Q: What surface of the target does this antibody cover?

A: It covers a set of strands and the adjoining loops of a bacterial DUF6314 domain-containing protein. All structures and binding outcomes here are computational predictions, and none has been measured.

Q: Here is the target: MFDLWQELQKINHYHYQSQPGANSVMGWAGAGSGDVTCELDDQQTLYFKEAGQFTLQQNGYTVDTQNEFIWQRLNEHQIKLLHSRFGRNNAVELFVLSYHAETQQWISDAAHVCADDLYSSTVQWQDNAVEFSWTITGPRKQENLHYRYTR

And here is the starting antibody Fv: VH: QVQLQESGPGLVKPSETLSLTCTVSGYFINSGYAWGWIRQPPGKGLEWIGSIDASGKTYYNPSLKTRVTISVDTSKNQFSLKLSSVTAADTAVYYCARVHEESPITVQIYNRRLDIWGQGTMVTVSS VL: QSALTQPPSASGSPGQSVTISCTGTSSNIGLGNYVSWYQQHPGKAPKLMIYEASERPSGVPDRFSGSKSGNTASLTVSGLQAEDEADYYCSSTTINNVLVFGGGTKLTVL

Predicted complex (target, then binder):
Amino acid sequence: MFDLWQELQKINHYHYQSQPGANSVMGWAGAGSGDVTCELDDQQTLYFKEAGQFTLQQNGYTVDTQNEFIWQRLNEHQIKLLHSRFGRNNAVELFVLSYHAETQQWISDAAHVCADDLYSSTVQWQDNAVEFSWTITGPRKQENLHYRYTR
Amino acid sequence: QVQLQESGPGLVKPSETLSLTCTVSGYFINSGYAWGWIRQPPGKGLEWIGSIDASGKTYYNPSLKTRVTISVDTSKNQFSLKLSSVTAADTAVYYCARVHEESPITVQIYNRRLDIWGQGTMVTVSS
Amino acid sequence: QSALTQPPSASGSPGQSVTISCTGTSSNIGLGNYVSWYQQHPGKAPKLMIYEASERPSGVPDRFSGSKSGNTASLTVSGLQAEDEADYYCSSTTINNVLVFGGGTKLTVL
């Protein structure tokens, strides 16, 4: 059984690819990578601090990046993902993932609406990594993201 | 209905610290917007100084970074600018502004716009 | 030297259209960076006229329009009126999170 909560606590590195849709006015095509620092609070909240670099596909330009996700265990089969964009006390809820035993995947419950943006995602275990794919669709944007989290 | 008003001394001596406050009315400063400072030397164009976002993170113009501090006082619904070691080149009209920021969640490269501006306050650096 | 290049001046007669260009690089316009335009009358604070390259805030007349192609953004003012005489600035945020302004364009209504 793929225990996402347990595997997330062991992650030390991230790599992702971002490919905005052809008509998106937002987003950056390229790849990011770096270190993950995990901080567990109250046994049900995991702060996922990401620090590294992002390289633009078009011209190879590289920028330093920092990010923080918040994973919150709701129960054995549901984990909520939030972002601390406005600080930890004003975390933005992105979606809730539910475990599907038949596919061994964690899948977002119904497309989540944050303001006018729709979020959906799938998380699976593949090749000794947590594979995390998501799509963000809004009035003026289309983001396609593929993360690979490793130990 | 949302209004921003700059306040502070209009005259600052060279080598001293320029200190300005922006009072926000009609809106809570600790909401989701960022807050910024822009300046305009007499007869010249606009220059970004920096901003502070809702998480308290600051973004400064690299040319000013070593001399700039932007901070928020939520109890007074104000944010402030301190610019140290001023010279005559720092003489300008100083504006505060509300900053709308948008970025992809995974890459914090911001698209910013300044949707509400203060009236501006002239600061002269002269002995 | 501004990171974004605008013509220093532009002019048109009442009722005509004028287009003001804002040219940058891939790092500040060409990669999907949002471009904003500000109008500034003498002695006044700038006012946001266009954001996200082509969107108008509430209260801005529809004779103001914006577009972007490649590394160039454009502001078009149609049906020119005397009150449109002002300085116009474009802005964007670079991929290094630095907000930059163009040098400004003085628009004269003849």
């Amino acid at each position: 059984m793929f225990d996402l909560w347990q595997e997330l606590q062991k992650i030390n590195h991230y790599h992702y690819q971002s490919q905005p849709g052809a008509n998106s006015v937002m987003g950056w095509a390229g790849a990011g990578s770096g270190d993950v620092t995990c901080e567990l609070d109250d046994q049900q909240t995991l702060y996922f601090k990401e620090a590294g670099q992002f390289t633009l596909q078009q011209n190879g330009y590289t920028v330093d990046t920092q990010n923080e996700f918040i994973w919150q265990r709701l129960n054995e089969h549901q984990i909520k993902l939030l972002h601390s964009r406005f600080g930890r006390n004003n975390a933005v809820e992105l979606f809730v993932l539910s475990y599907h035993a038949e596919t061994q995947q964690w899948i977002s419950d119904a497309a989540h609406v944050c303001a006018d943006d729709l979020y959906s995602s799938t998380v699976q275990w593949q090749d000794n990594a947590v594979e995390f794919s998501w799509t963000i669709t809004g009035p003026r944007k289309q983001e396609n993201l593929h993360y690979r989290y490793t130990r | 209905q949302v209004q921003l008003q700059e306040s502070g001394p209009g005259l600052v001596k060279p080598s001293e610290t320029l200190s300005l406050t922006c009072t926000v009315s009609g809106y809570f400063i600790n909401s989701g917007y960022a807050w910024g400072w822009i300046r305009q030397p007499p007869g010249k164009g606009l220059e970004w100084i920096g901003s502070i976002d809702a998480s308290g993170k600051t973004y400064y113009n690299p040319s000013l970074k070593t001399r700039v501090t932007i901070s928020v006082d939520t109890s007074k619904n104000q944010f402030s600018l301190k610019l140290s070691s001023v010279t005559a080149a720092d003489t300008a009209v100083y504006y505060c502004a509300r900053v709308h920021e948008e970025s992809p969640i995974t890459v914090q490269i911001y698209n910013r716009r300044l949707d509400i501006w203060g009236q501006g306050t002239m600061v002269t650096v002269s002995s | 030297q501004s990171a974004l290049t605008q013509p220093p001046s532009a002019s048109g007669s009442p009722g005509q259209s004028v287009t003001i260009s804002c040219t940058g690089t891939s790092s500040n316009i060409g990669l999907g960076n949002y471009v904003s335009w500000y109008q500034q009358h003498p002695g006044k604070a700038p006012k946001l006229m266009i954001y996200e390259a082509s969107e108008r805030p509430s209260g801005v007349p529809d004779r103001f329009s914006g577009s972007k192609s490649g590394n160039t953004a454009s502001l078009t003012v149609s049906g020119l009126q005397a009150e449109d005489e002002a300085d116009y600035y474009c802005s964007s945020t670079t991929i290094n999170n630095v907000l930059v302004f163009g040098g400004g364009t003085k628009l004269t209504v003849l």

How are the residues named?

A: H: marks the heavy chain, L: the light chain, and target residues have no prefix. Numbering runs sequentially along each chain. Each variant is built on the best design so far, the baseline.

Q: Would H:I109T outcompete the starting design?

A: No, it is predicted to lose. H:Ile109 in CDR-H3 rests against Trp28 and Val63. The smaller, more polar threonine probably suits that hydrophobic patch less well, though the variant's pose is too uncertain to show how.

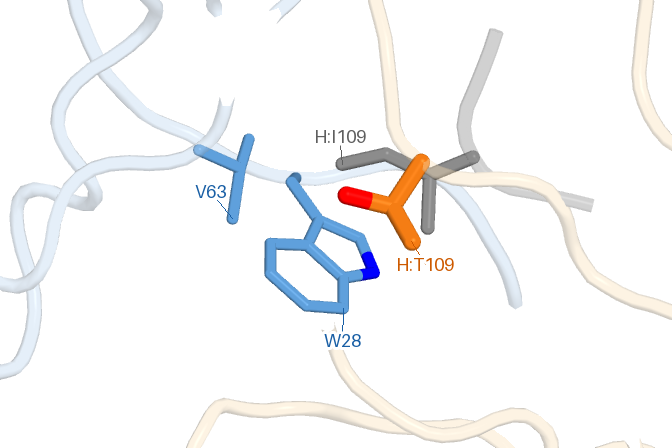
H:I109T beside Trp28 and Val63, with the old side chain gray, the new one orange and target residues blue. Each close-up shows one of several predicted models, with close polar atoms joined by dashes; some don't hold up in repeat predictions, and the text doesn't count them.

Q: Does H:G32R retain, exceed or fall short of the baseline's binding?

A: It exceeds it in the prediction and becomes the baseline. This CDR-H1 glycine only grazes Phe86, whereas arginine lies against it. The added contact may outweigh losses elsewhere, including H:Glu102's salt bridge to Lys141 and H:Gln108's hydrogen bond to Asn67.

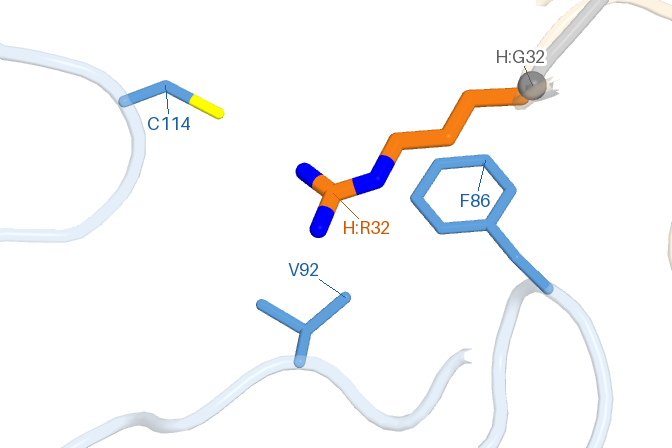
H:G32R with target residues Phe86, Val92 and Cys114.

Q: Will H:R32L let the antibody engage more strongly?

A: No, less strongly, as modelled, so arginine stays. Leucine also contacts Phe86, which suggests that hydrophobic contact alone is not the whole benefit. Arginine's reach, or its positive charge near an aromatic ring, may matter.

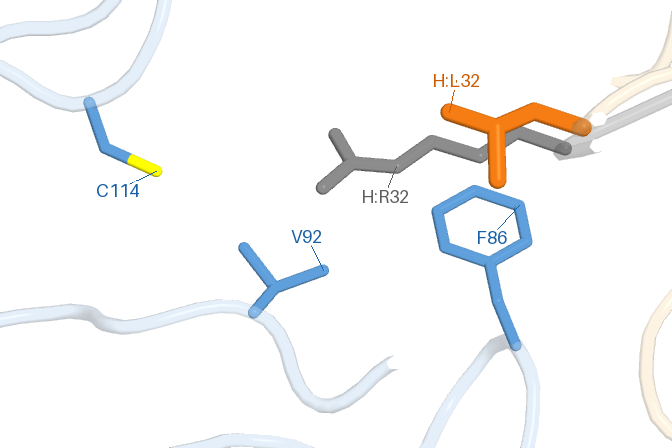
H:R32L with target residues Phe86, Val92 and Cys114.

Q: True or false: H:E102T together with L:E52Y would favor binding.

A: False; the pair is predicted to disfavor it. H:Glu102 in CDR-H3 and L:Glu52 in CDR-L2 both form salt bridges with Arg140. Tyrosine still touches Arg140 but offers no charge, while threonine only brushes Met26 and Arg85. Lost charge pairing is a likely cause, though neither replacement is tested alone.

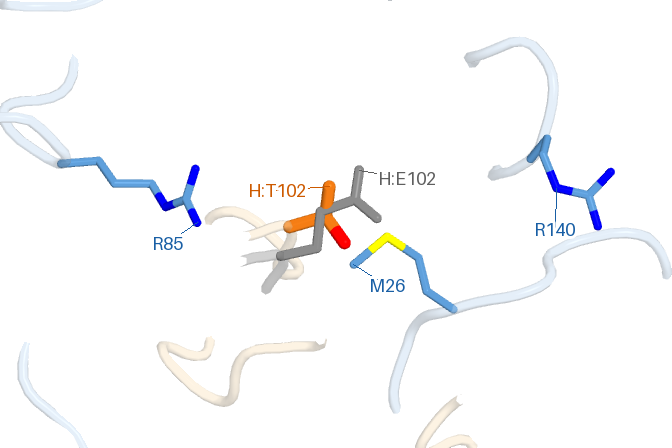
H:E102T with target residues Met26, Arg85 and Arg140.

Q: Would H:P104Y outcompete the baseline?

A: No, it is expected to lose. The CDR-H3 proline sits against Gly27 and Trp28. Tyrosine hydrogen-bonds to the Met26 backbone and reaches Lys141 and Glu143, but leaves Trp28, and H:Ile105 loses Phe69. The bulky ring may shift the loop.

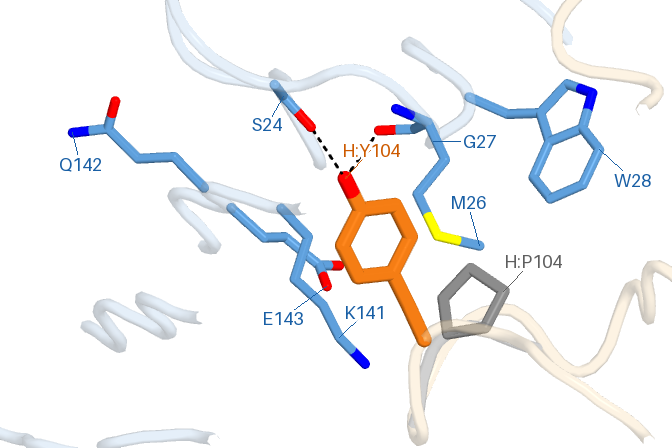
H:P104Y with nearby target residues, including Met26, Gly27, Trp28, Lys141 and Glu143.

Q: Does L:L31D retain, exceed or fall short of baseline binding?

A: It is predicted to retain it, and the baseline stands. The CDR-L1 leucine contacts Trp28, Gln58 and Asn59, whereas aspartate hardly reaches Gln58. A new hydrogen bond from L:Ser26 to Asn59 and a salt bridge from H:Glu102 to Lys141 may compensate.

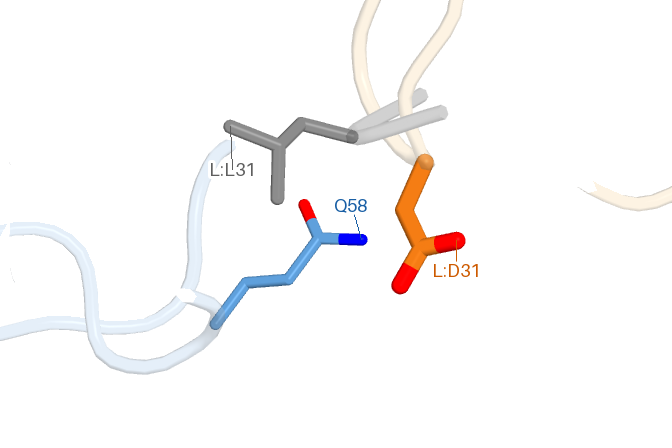
L:L31D near Gln58, with the old binder laid onto the new pose.

Q: Will H:I105F with L:S26G make engagement stronger?

A: No, the prediction is weaker. H:Ile105 in CDR-H3 nestles against Phe69, His83 and Tyr119, with backbone hydrogen bonds to Asn67 and His83. Phenylalanine loses Phe69 and the Asn67 bond, perhaps through a poorer fit. Glycine also gives up a faint CDR-L1 contact with Asn59 and Tyr61, so either replacement could contribute.

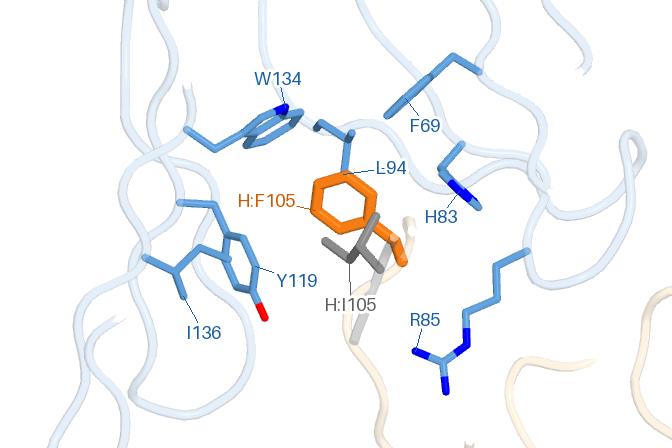
H:I105F with nearby target residues, including Phe69, His83 and Tyr119.

Q: True or false: H:I109S with L:S26N would favor binding.

A: False; predicted binding is far worse. No reliable pose emerges, so the new contacts are unknown. Serine removes the hydrophobic bulk that meets Trp28 and Val63, echoing the threonine result, but the light-chain replacement may share responsibility.

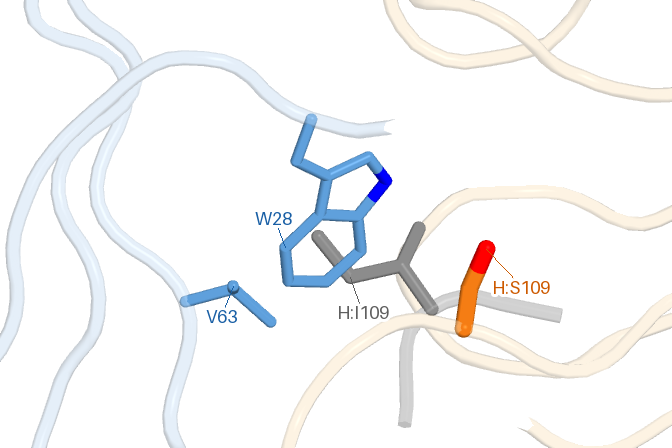
H:I109S with target residues Trp28 and Val63.

Q: Would L:I95H outcompete the baseline?

A: No, it is predicted to lose. The CDR-L3 isoleucine touches Leu56, Tyr61 and Val63. Histidine trades Val63 for Trp28, and H:Pro104 loses Gly27. These contacts do not clearly explain the decline.

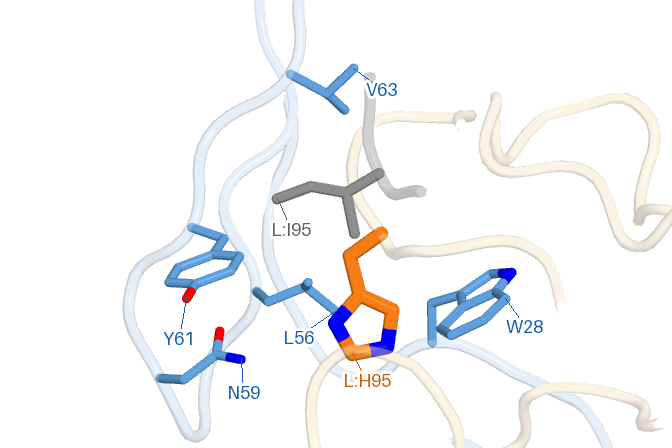
L:I95H with target residues Trp28, Leu56, Asn59, Tyr61 and Val63.

Q: Does H:S103T retain, exceed or fall short of baseline binding?

A: It retains it, as computed, and serine stays. This CDR-H3 serine's hydrogen bonds to Arg85 give way to simple packing by threonine, and H:Pro104 loses Gly27 and Trp28. A new salt bridge from H:Asp53 to Arg85 may balance that.

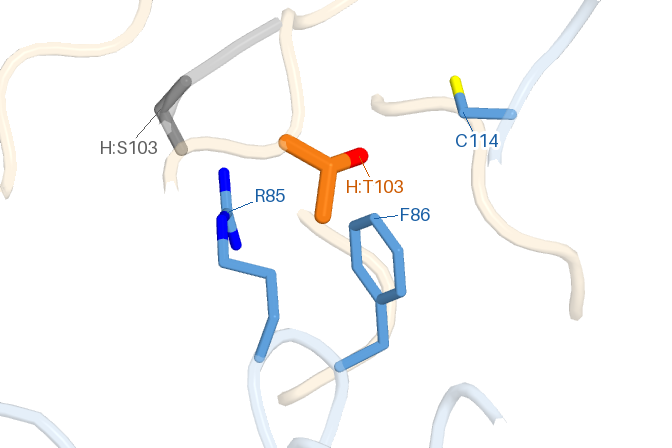
H:S103T near Arg85, Phe86 and Cys114, with the old binder laid onto the new pose.

Q: Will H:Q108L let the antibody engage more strongly?

A: No, less strongly in the prediction. The CDR-H3 glutamine skims Gln66 and Asn67. Leucine presses against Asn67, while H:Ile105 loses Phe69. A side chain unable to hydrogen-bond may be a poor partner for these polar residues.

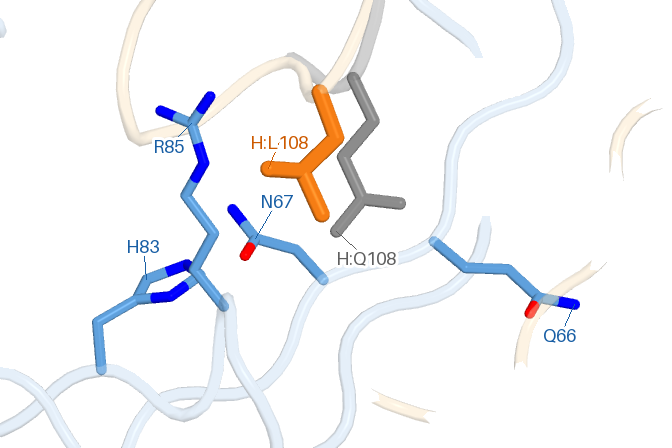
H:Q108L with target residues Gln66, Asn67, His83 and Arg85.

Q: True or false: L:G30L would favor binding.

A: True, as modelled, and it joins H:G32R in the baseline. The glycine grazes Gln58, yet leucine makes no consistent target contact, so the effect may be indirect, perhaps through the shape of CDR-L1. L:Asn28 now meets Tyr61, and hydrogen bonds appear from H:Glu101 to Arg85 and H:Gln108 to Asn67, although some packing against Trp28 and Gln58 disappears.

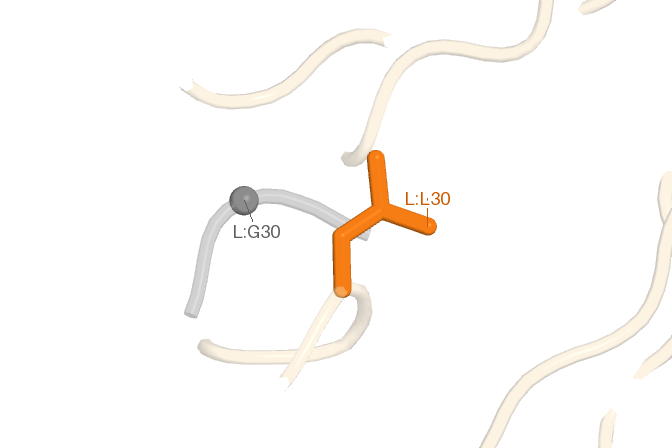
L:G30L, with no target residue close enough to draw.

Q: Would H:P104D outcompete this baseline?

A: Plausibly not; they are predicted to be evenly matched, so proline stays. Aspartate keeps Gly27, loses Met26 and sits near the like-charged Glu143. Neighboring contacts with Tyr16 are lost, but H:Val107 gains Trp28 and H:Glu102 pairs with Lys141, possibly offsetting the cost.

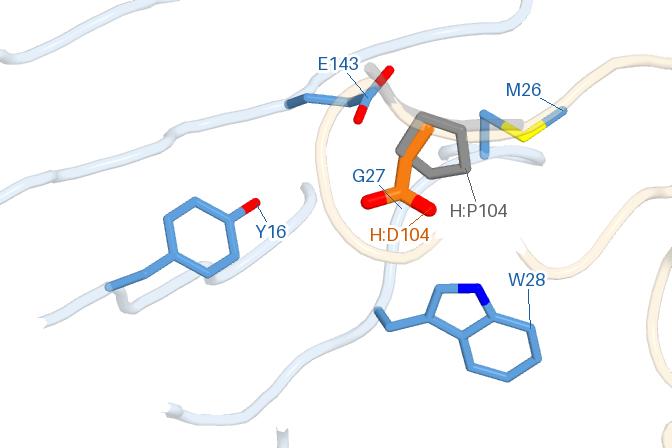
H:P104D with target residues Tyr16, Met26, Gly27, Trp28 and Glu143.

Q: Does H:V107I with L:S54A retain, exceed or fall short of baseline binding?

A: It is expected to retain it, and neither replacement is kept. In CDR-H3, isoleucine preserves valine's contacts with Tyr16 and Phe54 and adds Trp28, so this aromatic patch seems to accept either side chain. The CDR-L2 position makes no lasting contact as serine or alanine.

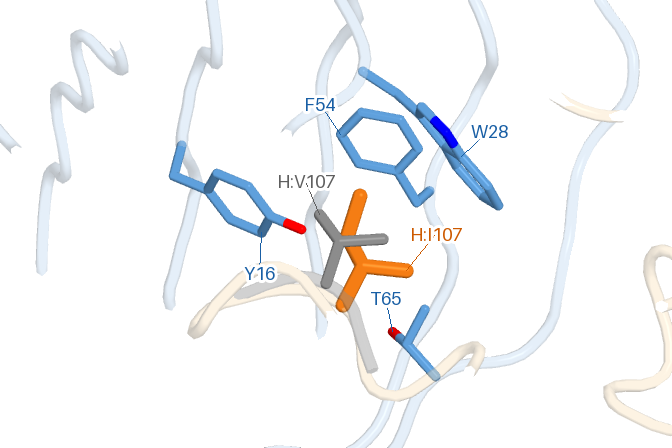
H:V107I with target residues Tyr16, Trp28, Phe54 and Thr65.

Q: Will L:I95D let the antibody engage more strongly?

A: Yes, more strongly by prediction, and it enters the baseline. Isoleucine lies against Tyr61 and Val63; aspartate gives up Val63 but hydrogen-bonds to Tyr61. H:Val107 and H:Ile109 regain Trp28, though CDR-H3 sheds contacts with Tyr16, Asn67 and Phe69. A short carboxylate suits a tyrosine hydroxyl, and that bond, absent with histidine, may explain the difference.

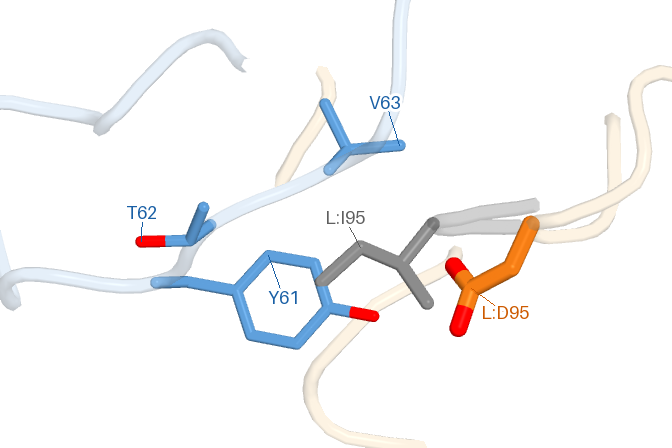
L:I95D with target residues Tyr61, Thr62 and Val63.

Q: True or false: L:N28D with L:G32T would favor binding.

A: True in the prediction, and both CDR-L1 replacements carry forward. L:Thr32 reaches Trp28 where glycine has no stable contact, and L:Ser26 gains Tyr61. Neither L:Asn28 nor L:Asp28 holds a target contact here. The added packing is a plausible cause, but the replacements' contributions cannot be separated.

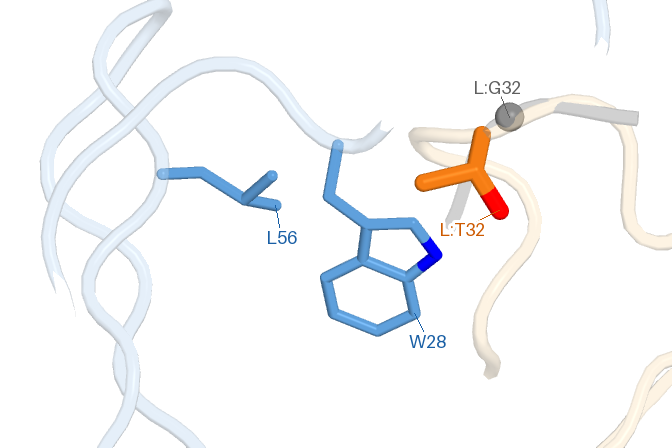
L:G32T with target residues Trp28 and Leu56.

Q: Would L:Y34R outcompete the baseline?

A: No, it is predicted to lose by a wide margin. The CDR-L1 tyrosine both leans on Trp28 and hydrogen-bonds to it. Arginine still touches Trp28 but bonds to the Val25 and Gly27 backbones instead, and contacts elsewhere with Tyr61, His83 and Arg85 drop away. A flexible, charged chain apparently cannot substitute for the ring and its hydroxyl.

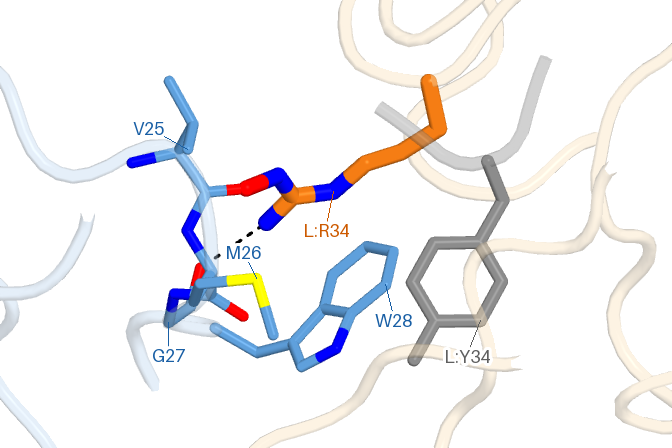
L:Y34R with target residues Val25, Met26, Gly27 and Trp28.

Q: Which design is best overall?

A: The one carrying H:G32R, L:N28D, L:G30L, L:G32T and L:I95D. It is predicted to bind far better than the start, with a confidently modelled interface.

Its sequence is: VH: QVQLQESGPGLVKPSETLSLTCTVSGYFINSRYAWGWIRQPPGKGLEWIGSIDASGKTYYNPSLKTRVTISVDTSKNQFSLKLSSVTAADTAVYYCARVHEESPITVQIYNRRLDIWGQGTMVTVSS VL: QSALTQPPSASGSPGQSVTISCTGTSSDILLTNYVSWYQQHPGKAPKLMIYEASERPSGVPDRFSGSKSGNTASLTVSGLQAEDEADYYCSSTTDNNVLVFGGGTKLTVL

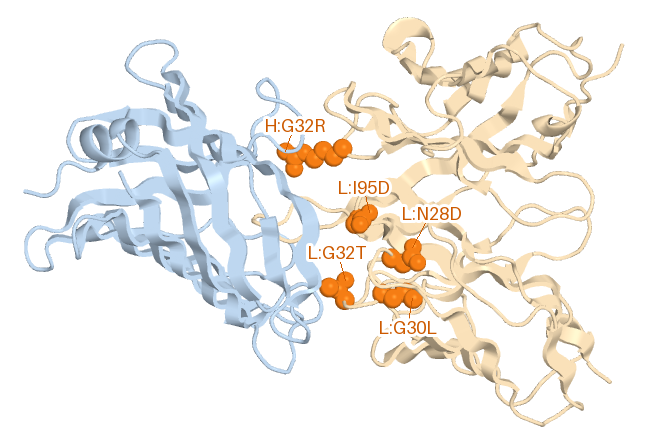
The final complex, with the target pale blue, the binder pale orange and side chains that differ from the start as orange spheres.

Q: What does this target want from a binder?

A: The predictions favor a hydrophobic center on CDR-H3, with branched aliphatic side chains at H:Ile105 by His83, Leu94 and Trp134, H:Val107 by Trp28 and Phe54, and H:Ile109 by Trp28 and Val63. Trp28 is a hub, also met by L:Thr32 and the aromatic, hydrogen-bonding L:Tyr34.

Around that center, they favor H:Arg32 against Phe86, a small hydrogen-bond acceptor such as L:Asp95 for Tyr61, and acidic residues near Arg140. They also prefer L:Leu30 to glycine, despite its lack of steady contact.

They disfavor small polar residues in place of H:Ile109, tyrosine for H:Pro104, leucine for H:Arg32 or H:Gln108, histidine at L:95 and especially arginine for L:Tyr34. Phenylalanine for H:Ile105 and removing the glutamates near Arg140 also look unfavorable, though that evidence comes only from paired replacements.